# Side-chain edits to a nanobody against a DNA polymerase III alpha subunit NTPase domain-containing protein

The target is a bacterial DNA polymerase III alpha subunit NTPase domain-containing protein from Sulfurimonas, possibly represented here by a single domain.

Target sequence: MSNKYHYKAYKEGLLQRMAIQGLREKIDPSDENYAEYEKVIKKEISTLEKIKFDGYMLLLADVVLVSREISGFVSCFGSIQNSLTAFVLDIVDVYEFDKNNFKNFTPFAKKPVVNILISSYANGGCVGYIKHKYPDLIKKVKKRTIIFNDDLIIKFIDLGIEIKVKETQE

Starting nanobody (VHH): QVQLVETGGGLVQPGGSLRLSCTASGFISKNYVATWYRQAPGKQRELVAVINSGGTYTNYTDSVRGRFTISRDNTKNMVYLQMNSLKPEDTAVYYCNVLNGDSWGQGTQVTVSS

A model of the two together, with the target as the first chain:
Amino acid sequence: MSNKYHYKAYKEGLLQRMAIQGLREKIDPSDENYAEYEKVIKKEISTLEKIKFDGYMLLLADVVLVSREISGFVSCFGSIQNSLTAFVLDIVDVYEFDKNNFKNFTPFAKKPVVNILISSYANGGCVGYIKHKYPDLIKKVKKRTIIFNDDLIIKFIDLGIEIKVKETQE
Amino acid sequence: QVQLVETGGGLVQPGGSLRLSCTASGFISKNYVATWYRQAPGKQRELVAVINSGGTYTNYTDSVRGRFTISRDNTKNMVYLQMNSLKPEDTAVYYCNVLNGDSWGQGTQVTVSS
């Protein structure tokens, strides 16, 4: 199945507009490296468009946003961790910037895996949201793992299981 | 580059209290989950407490539950750990971080000595 999300996102220039807006909201335009941040973002977006992943970046931004609304606890990490675009879109919470060694985003060597840490009670709601909104992109759902065709894997991870921290039950 | 600075450690008697502070700078979103870890000599670093971006959800490791309170002030980009009823077992270097963050500060030493 062709990636119709790529085609729509590319035609509308949506990823770039959202990422540049996100940059302006997070980084003061007077920052001495601001022009370089824009160049990094534009290069990343060009690469994402070539591999037809630009639509999936928008999907990730939406899924993470909704997951924050359903869960009181969200941390997203994985294959997109080193993307400044993912940082300015609020997909990931940190980006390691080194002005003397700007990291170039490279195409994924293997199918990207994105982990989303959430509270245990939110698993059904988060998975359900994806199944409702993106049914045509889903190849398989197995518990808290969603496989998007041959393009992306999202894993919802229970915070208490992965970091051995107990939540207070009510 | 993400930088984390921990302060507020010191020497205290058992039963005493300390308040640790953490400042974080660099490319860190307003949505981050903040953590405190500690590392005693010869031990692995262990997660102590977590707090979400809005401060509405917290969790603690069992050994500190009821004694330690994590909090944050997003207007100052500060994260705190209030430590009450301190025990010698709490002696460690304490670190703050972003959950799943790769950068670490120097930490702050807490020593509980009878």

The target site combines helices (Tyr37, Arg68, Leu84, Phe87), strands (Val74, Ser75, Phe77, Leu117) and loops (including Ile27, Gly72, Phe73 and Val92 to Phe97). Numbering is sequential along each chain and follows no antibody scheme.

All structures and binding changes are computed predictions, not measurements. Each variant is built on and compared with the template, the best design up to that point. Edited residues always belong to the binder.

## Variant 1: Phe27→Val

Phe27, in CDR1, lies among target Ile27, Tyr37, Leu84, Phe87 and Tyr95, and forms a backbone hydrogen bond with Tyr95. Carrying Phe27→Val, the binder is predicted to bind far worse than the template. No reliable pose emerges. Valine is hydrophobic too, but probably too short to fill this pocket.

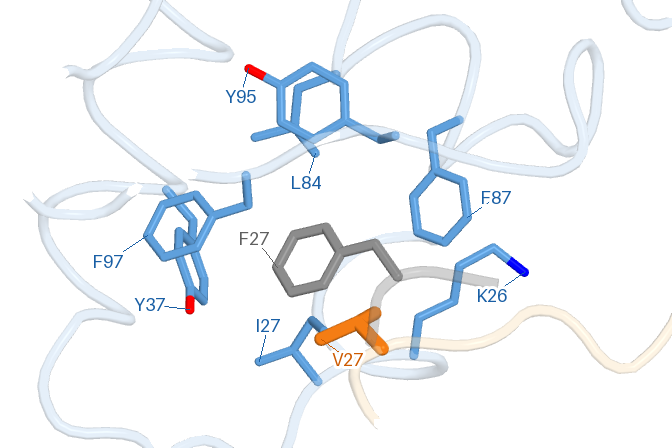
Phe27→Val on the template's pose near target Ile27, Tyr37, Phe87 and Tyr95, with the old side chain gray, the new one orange and target residues blue. Each close-up shows one of several predicted models, with close polar atoms joined by dashes; the discussion ignores those that don't recur across predictions.

## Variant 2: Ile51→Thr, Asn52→Leu, Tyr57→Lys and Leu99→Val

In CDR2, Ile51 has no consistent target contact, Asn52 hydrogen-bonds to the backbone of target Gly72, and Tyr57 rests on target Phe73. Leu99, in CDR3, touches target Ser75 and Leu117. Consider these four edits, which together tend to worsen predicted binding sharply. The complex is too uncertain to read. Losing an amide hydrogen bond and an aromatic contact may matter, but no single edit can be blamed.

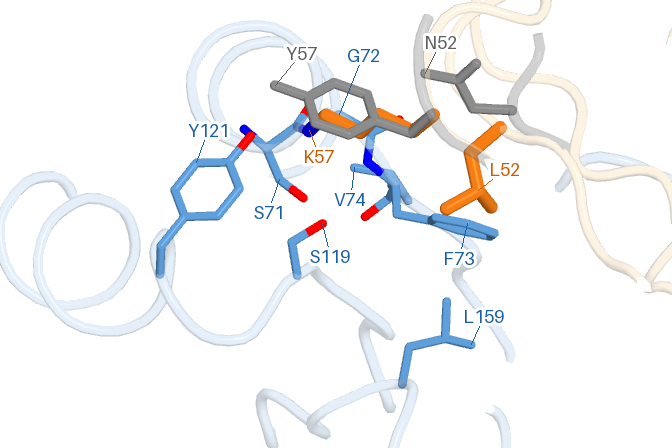
Tyr57→Lys and Asn52→Leu on the template's pose, near target Gly72, Phe73 and Leu159.

## Variant 3: Val98→Ser

Val98, in CDR3, sits against target Val94. Here Val98→Ser greatly lowers predicted binding. The binder has no well-defined placement. A small polar side chain is probably a poor substitute in a contact between two hydrophobic residues.

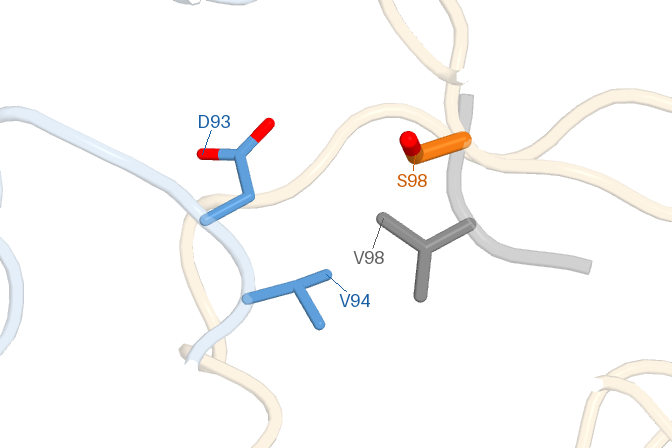
Val98→Ser with target Asp93 and Val94.

## Variant 4: Ser29→Asp, Tyr57→Gly, Leu99→Arg and Ser103→Arg

Ser29, in CDR1, hydrogen-bonds to target Asp93 through both backbone and side chain, and Ser103, in CDR3, hydrogen-bonds to target Glu96. Tyr57 covers target Phe73, while Leu99 meets target Ser75 and Leu117. Looking at this combination, the predicted binding verdict is strongly unfavorable. No trustworthy pose results. Possible causes, not separated here, include repulsion between the new aspartate and target Asp93, the missing ring at position 57 and a charge beside target Leu117.

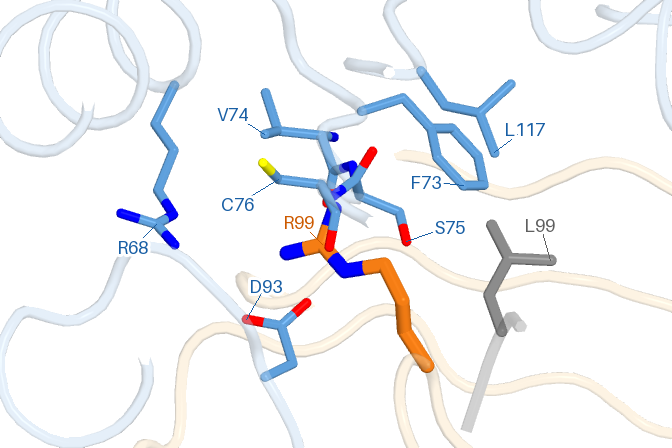
Leu99→Arg on the template's pose, near target Phe73, Ser75 and Leu117.

## Variant 5: Leu99→Phe

This edit changes only Leu99, the CDR3 residue against target Ser75 and Leu117. Carrying Leu99→Phe, the binder is expected to bind much more weakly than the template. Its position on the target becomes uncertain. Since phenylalanine is also hydrophobic, the likely difficulty is fitting a larger, rigid ring into the space.

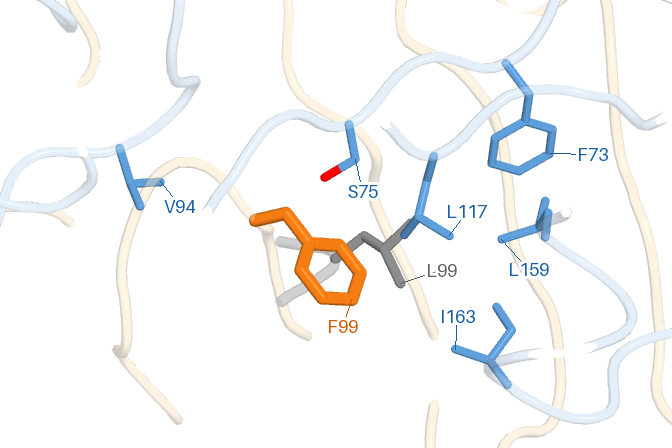
Leu99→Phe on the template's pose, near target Phe73, Ser75, Val94 and Leu117.

## Variant 6: Tyr32→Asn

Tyr32, in CDR1, leans on target Asp93. Consider Tyr32→Asn, which tends to worsen modelled binding severely. No dependable pose remains to inspect. With its present neighbors, the ring may support the shape of CDR1 as well as covering the aspartate.

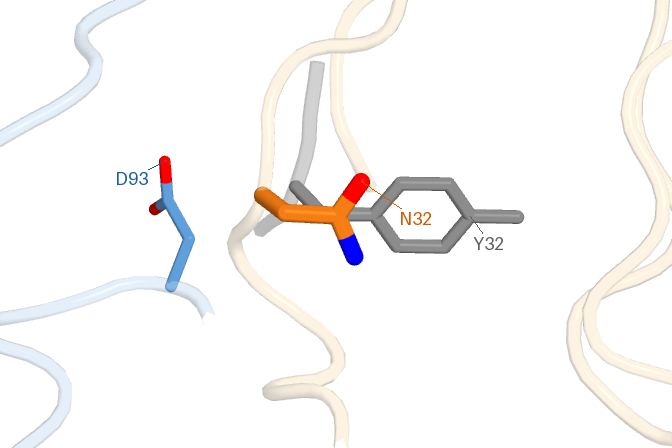
Tyr32→Asn with target Asp93.

## Variant 7: Leu99→Pro

The template again presents Leu99 to target Ser75 and Leu117. Here Leu99→Pro lowers predicted binding. Proline keeps both contacts, and binder Val33 now touches target Ser75. However, the side-chain hydrogen bonds from binder Ser29 to target Asp93 and from binder Asn100 to target Ser75 disappear. Proline's constrained backbone may displace these polar groups.

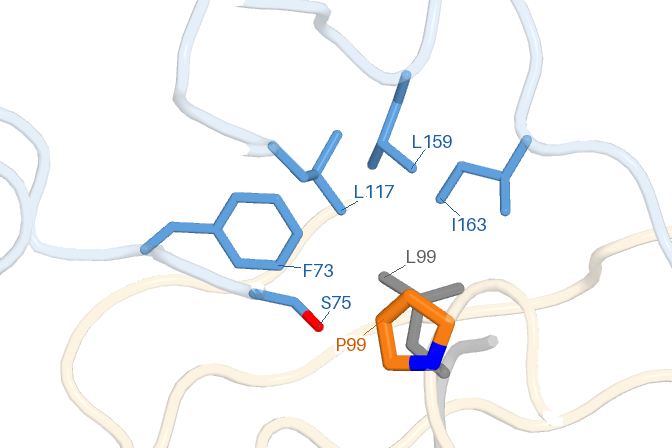
Leu99→Pro with target Phe73, Ser75 and Leu117.

## Variant 8: Asn100→Gln

Asn100, in CDR3, hydrogen-bonds to target Ser75 and lies against target Phe77. Looking at Asn100→Gln, the computed binding verdict is heavily unfavorable. The pose cannot be assigned with confidence. Glutamine carries the same amide one methylene farther out, which suggests that the reach of this side chain matters.

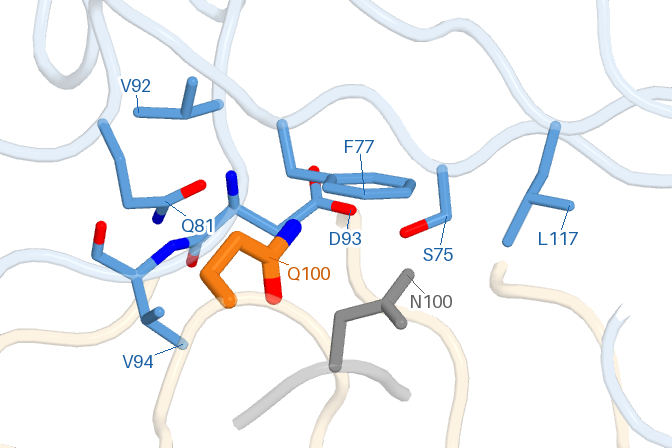
Asn100→Gln on the template's pose, near target Ser75, Phe77 and Val94.

## Variant 9: Asp102→Ser

Asp102, in CDR3, makes no lasting contact with the target. Carrying Asp102→Ser, the binder is predicted to bind better than the template. Ser102 forms backbone and side-chain hydrogen bonds to target Glu96. A hydroxyl can donate to that carboxylate, whereas aspartate probably repels it. This variant becomes the template.

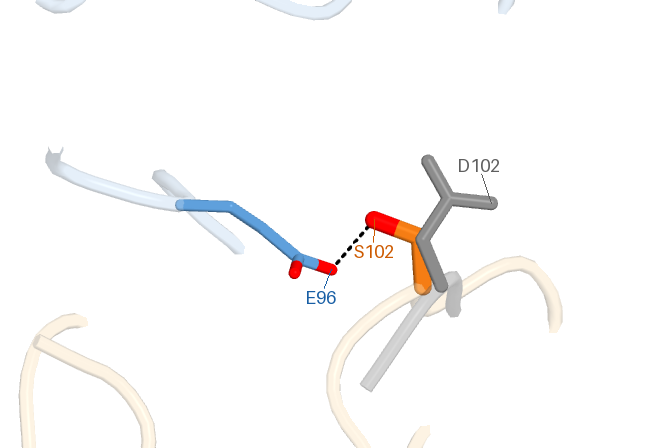
Asp102→Ser with target Glu96.

## Variant 10: Asn31→Gln, Asn52→Phe, Tyr57→Arg and Gly101→Tyr

Asn31, in CDR1, touches target Arg68, and Gly101, in CDR3, grazes target Val94 and Glu96. Asn52 bonds to the backbone of target Gly72, and Tyr57 contacts target Phe73. Consider this set, which tends to weaken predicted binding greatly. No credible pose is found. Phenylalanine cannot make the asparagine's hydrogen bond, and tyrosine may crowd the glycine's place, but the individual effects are unknown.

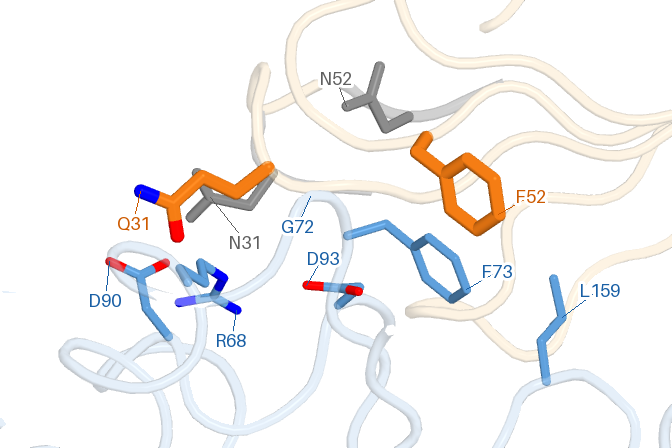
Asn31→Gln and Asn52→Phe on the template's pose, near target Arg68, Gly72 and Phe73.

## Variant 11: Tyr32→Ala

Tyr32 still contacts target Asp93, and this edit trims it to a methyl group. Here Tyr32→Ala sharply lowers predicted binding. The binder's placement is unresolved. As with asparagine, this version of CDR1 appears to tolerate loss of the ring poorly.

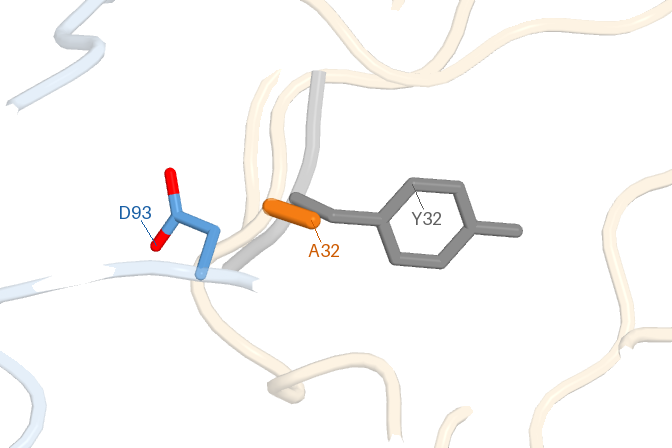
Tyr32→Ala with target Asp93.

## Variant 12: Phe27→Gln, Tyr32→Gly, Gly101→Ser and Ser102→Asp

Phe27 occupies the target pocket around Phe87 and Tyr95, and Tyr32 meets target Asp93. Gly101 brushes target Val94 and Glu96, and Ser102 hydrogen-bonds to that glutamate. Looking at the four edits together, the predicted binding verdict is very unfavorable. There is no reliable pose. The set puts a polar residue in a hydrophobic pocket, removes the ring at position 32 and undoes variant 9, so several causes are plausible.

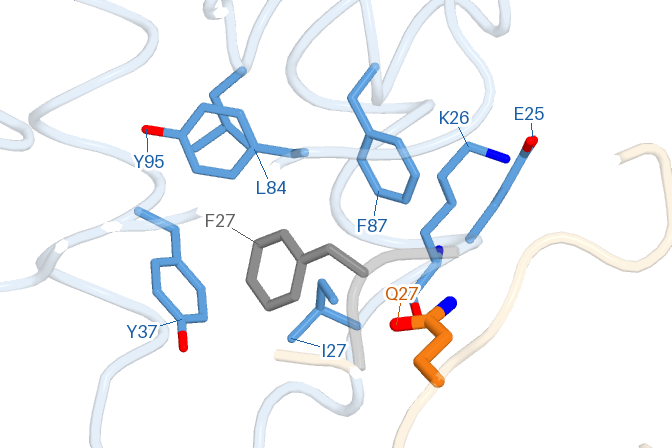
Phe27→Gln on the template's pose, near target Ile27, Tyr37, Phe87 and Tyr95.

## Variant 13: Thr58→Ile

Thr58, in CDR2, has no regular contact with the target. Carrying Thr58→Ile, the binder is expected to bind better than the template. Isoleucine makes no steady contact either, but the pose shifts and binder Leu99 gains a backbone hydrogen bond to target Ser75. The effect is presumably indirect, and the contacts do not reveal how it arises. This variant becomes the template, with Ser102 and Ile58.

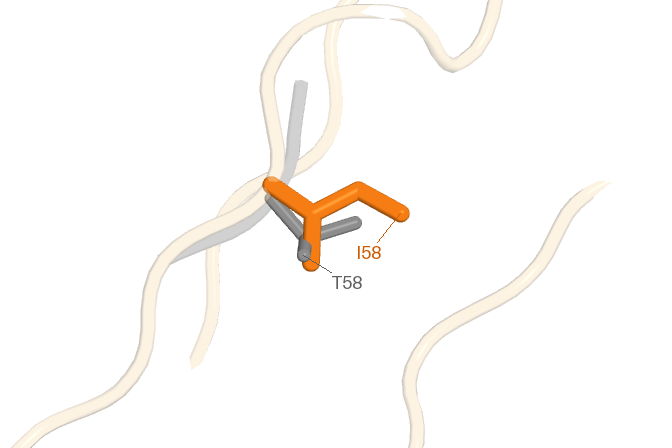
Thr58→Ile, with no target residue close enough to be drawn.

## Variant 14: Phe27→Tyr

In this template, Phe27 contacts target Ile27, Tyr37, Leu84, Phe87, Tyr95 and Phe97. Consider Phe27→Tyr, which tends to worsen predicted binding. The tyrosine keeps the backbone bond to target Tyr95 and adds hydrogen bonds to target Asp31 and Tyr37, but loses contact with Leu84 and Phe97. The new polar bonds apparently do not compensate for poorer hydrophobic packing.

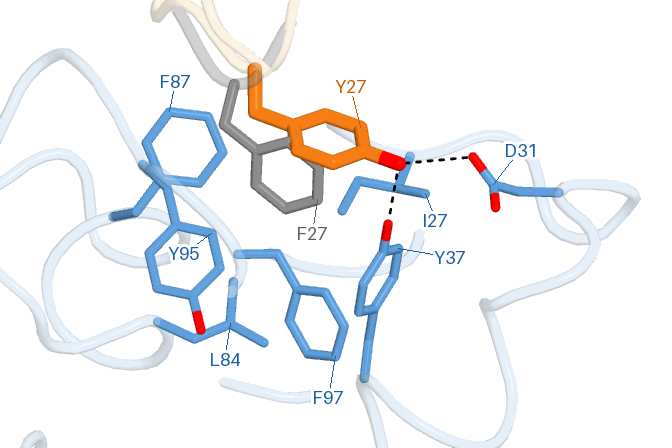
Phe27→Tyr with target Asp31, Tyr37, Leu84, Tyr95 and Phe97.

## Variant 15: Tyr32→Ala

The alanine edit recurs with Ile58 present, where Tyr32 again lies against target Asp93. Here Tyr32→Ala lowers computed binding by a wide margin. Alanine still touches Asp93, but the pose shifts, binder Tyr37 meets target Val165, and binder Ser29 loses its side-chain hydrogen bond to Asp93. The ring may help position this CDR1 sequence on the target.

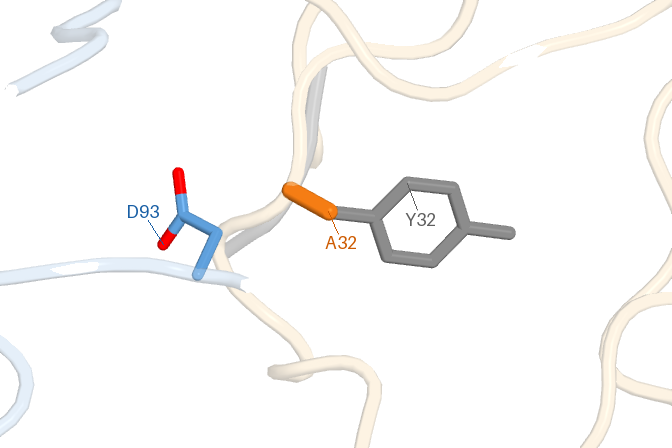
Tyr32→Ala with target Asp93.

## Variant 16: Ser29→Asn, Val33→Gly, Val50→Glu and Asn52→Tyr

Ser29 bonds to target Asp93, and Val33, also in CDR1, touches target Phe73. In CDR2, Val50 has no stable contact, while Asn52 bonds to the backbone of target Gly72. Looking at these edits, the predicted binding verdict is strongly unfavorable.

In a shifted pose, Asn29 hydrogen-bonds to target Lys26 and Asp90 and to the backbones of Phe87 and Val92. Tyr52 trades the Gly72 bond for contact with target Phe73 and Leu159. Gly33 and Glu50 only skim target Asp93 and Ile161, respectively, and binder Leu99 loses its backbone bond to target Ser75. The new hydrogen bonds may not offset the disturbance around target Phe73, although no edit is isolated.

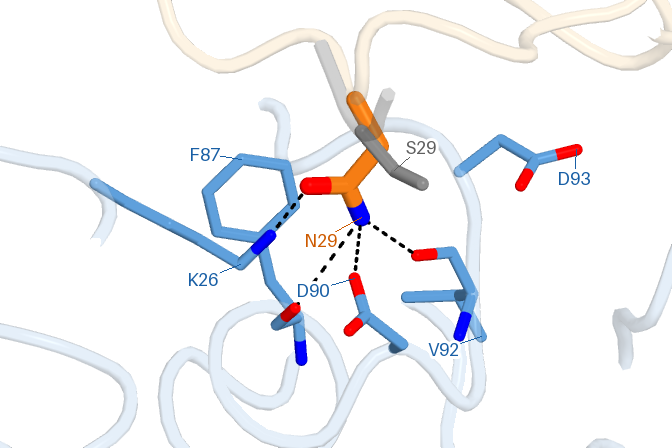
Ser29→Asn with target Lys26, Phe87, Asp90, Val92 and Asp93.

## Variant 17: Tyr32→Ala, Val33→Asn, Ala34→Met and Gly55→Ser

Tyr32 contacts target Asp93, and Val33 contacts target Phe73. Neither Ala34 in CDR1 nor Gly55 in CDR2 engages the target consistently. Carrying these four edits, the binder is predicted to bind better than the template.

Asn33 keeps the Phe73 contact and adds a hydrogen bond to the backbone of target Val74. Ala32 scarcely reaches target Asp93, and Met34 and Ser55 make no steady contact. Binder Val50 now meets target Phe73, and Ser102 regains its bonds to target Glu96. The binder gives up Ile28's contact with target Val94, Ser29's side-chain bond to Asp93 and Leu99's backbone bond to Ser75.

Since Tyr32→Ala alone is strongly unfavorable in the predictions, its companions apparently compensate. Asn33 is a plausible contributor, but it is never tested alone. All four edits are kept.

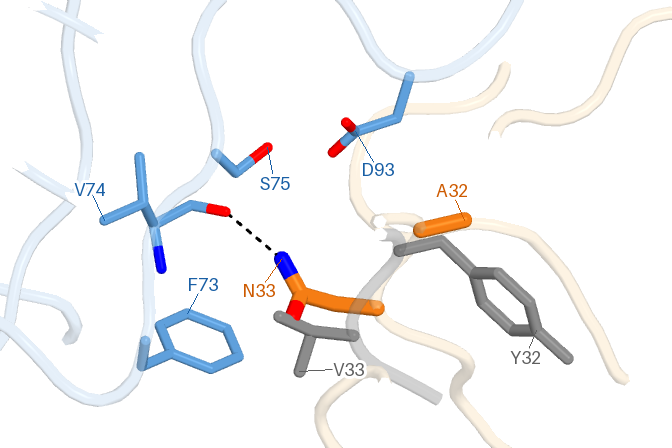
Val33→Asn and Tyr32→Ala with target Phe73, Val74, Ser75 and Asp93.

## The resulting design

Variant 17 is the best design overall, with a confidently modelled interface and far better predicted binding than the start. It carries Tyr32→Ala, Val33→Asn, Ala34→Met, Gly55→Ser, Thr58→Ile and Asp102→Ser.

Final sequence: QVQLVETGGGLVQPGGSLRLSCTASGFISKNANMTWYRQAPGKQRELVAVINSGSTYINYTDSVRGRFTISRDNTKNMVYLQMNSLKPEDTAVYYCNVLNGSSWGQGTQVTVSS

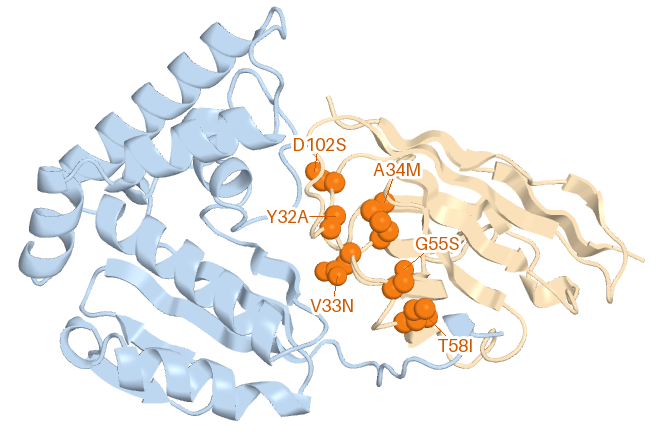
The whole final complex, with the target pale blue, the binder pale orange and side chains that differ from the start as orange spheres.

## What the predictions favor against this target

The predictions favor closely fitted hydrophobic side chains at three binder positions. Phenylalanine at 27 fills the target pocket of Ile27, Tyr37, Leu84, Phe87 and Tyr95. Valine at 98 covers target Val94. Leucine at 99 outperforms phenylalanine and proline, and ends up against target Phe73. Binder Asn33, Val50 and Tyr57 also surround Phe73, though none is tested singly.

Short, neutral polar residues supply the side-chain hydrogen bonds. Binder Asn100 pairs with target Ser75, Ser102 and Ser103 with target Glu96, and Asn33 and Asn52 with the target backbone at Val74 and Gly72. The binder's backbone at 27 and 29 pairs with target Tyr95 and Asp93. Isoleucine at 58 is favored without a steady target contact.

The predictions disfavor valine or tyrosine at 27, serine at 98, the longer amide at 100 and an acid at 102 near target Glu96. They also disfavor shrinking binder Tyr32 on its own, and accept alanine there only alongside Asn33, Met34 and Ser55.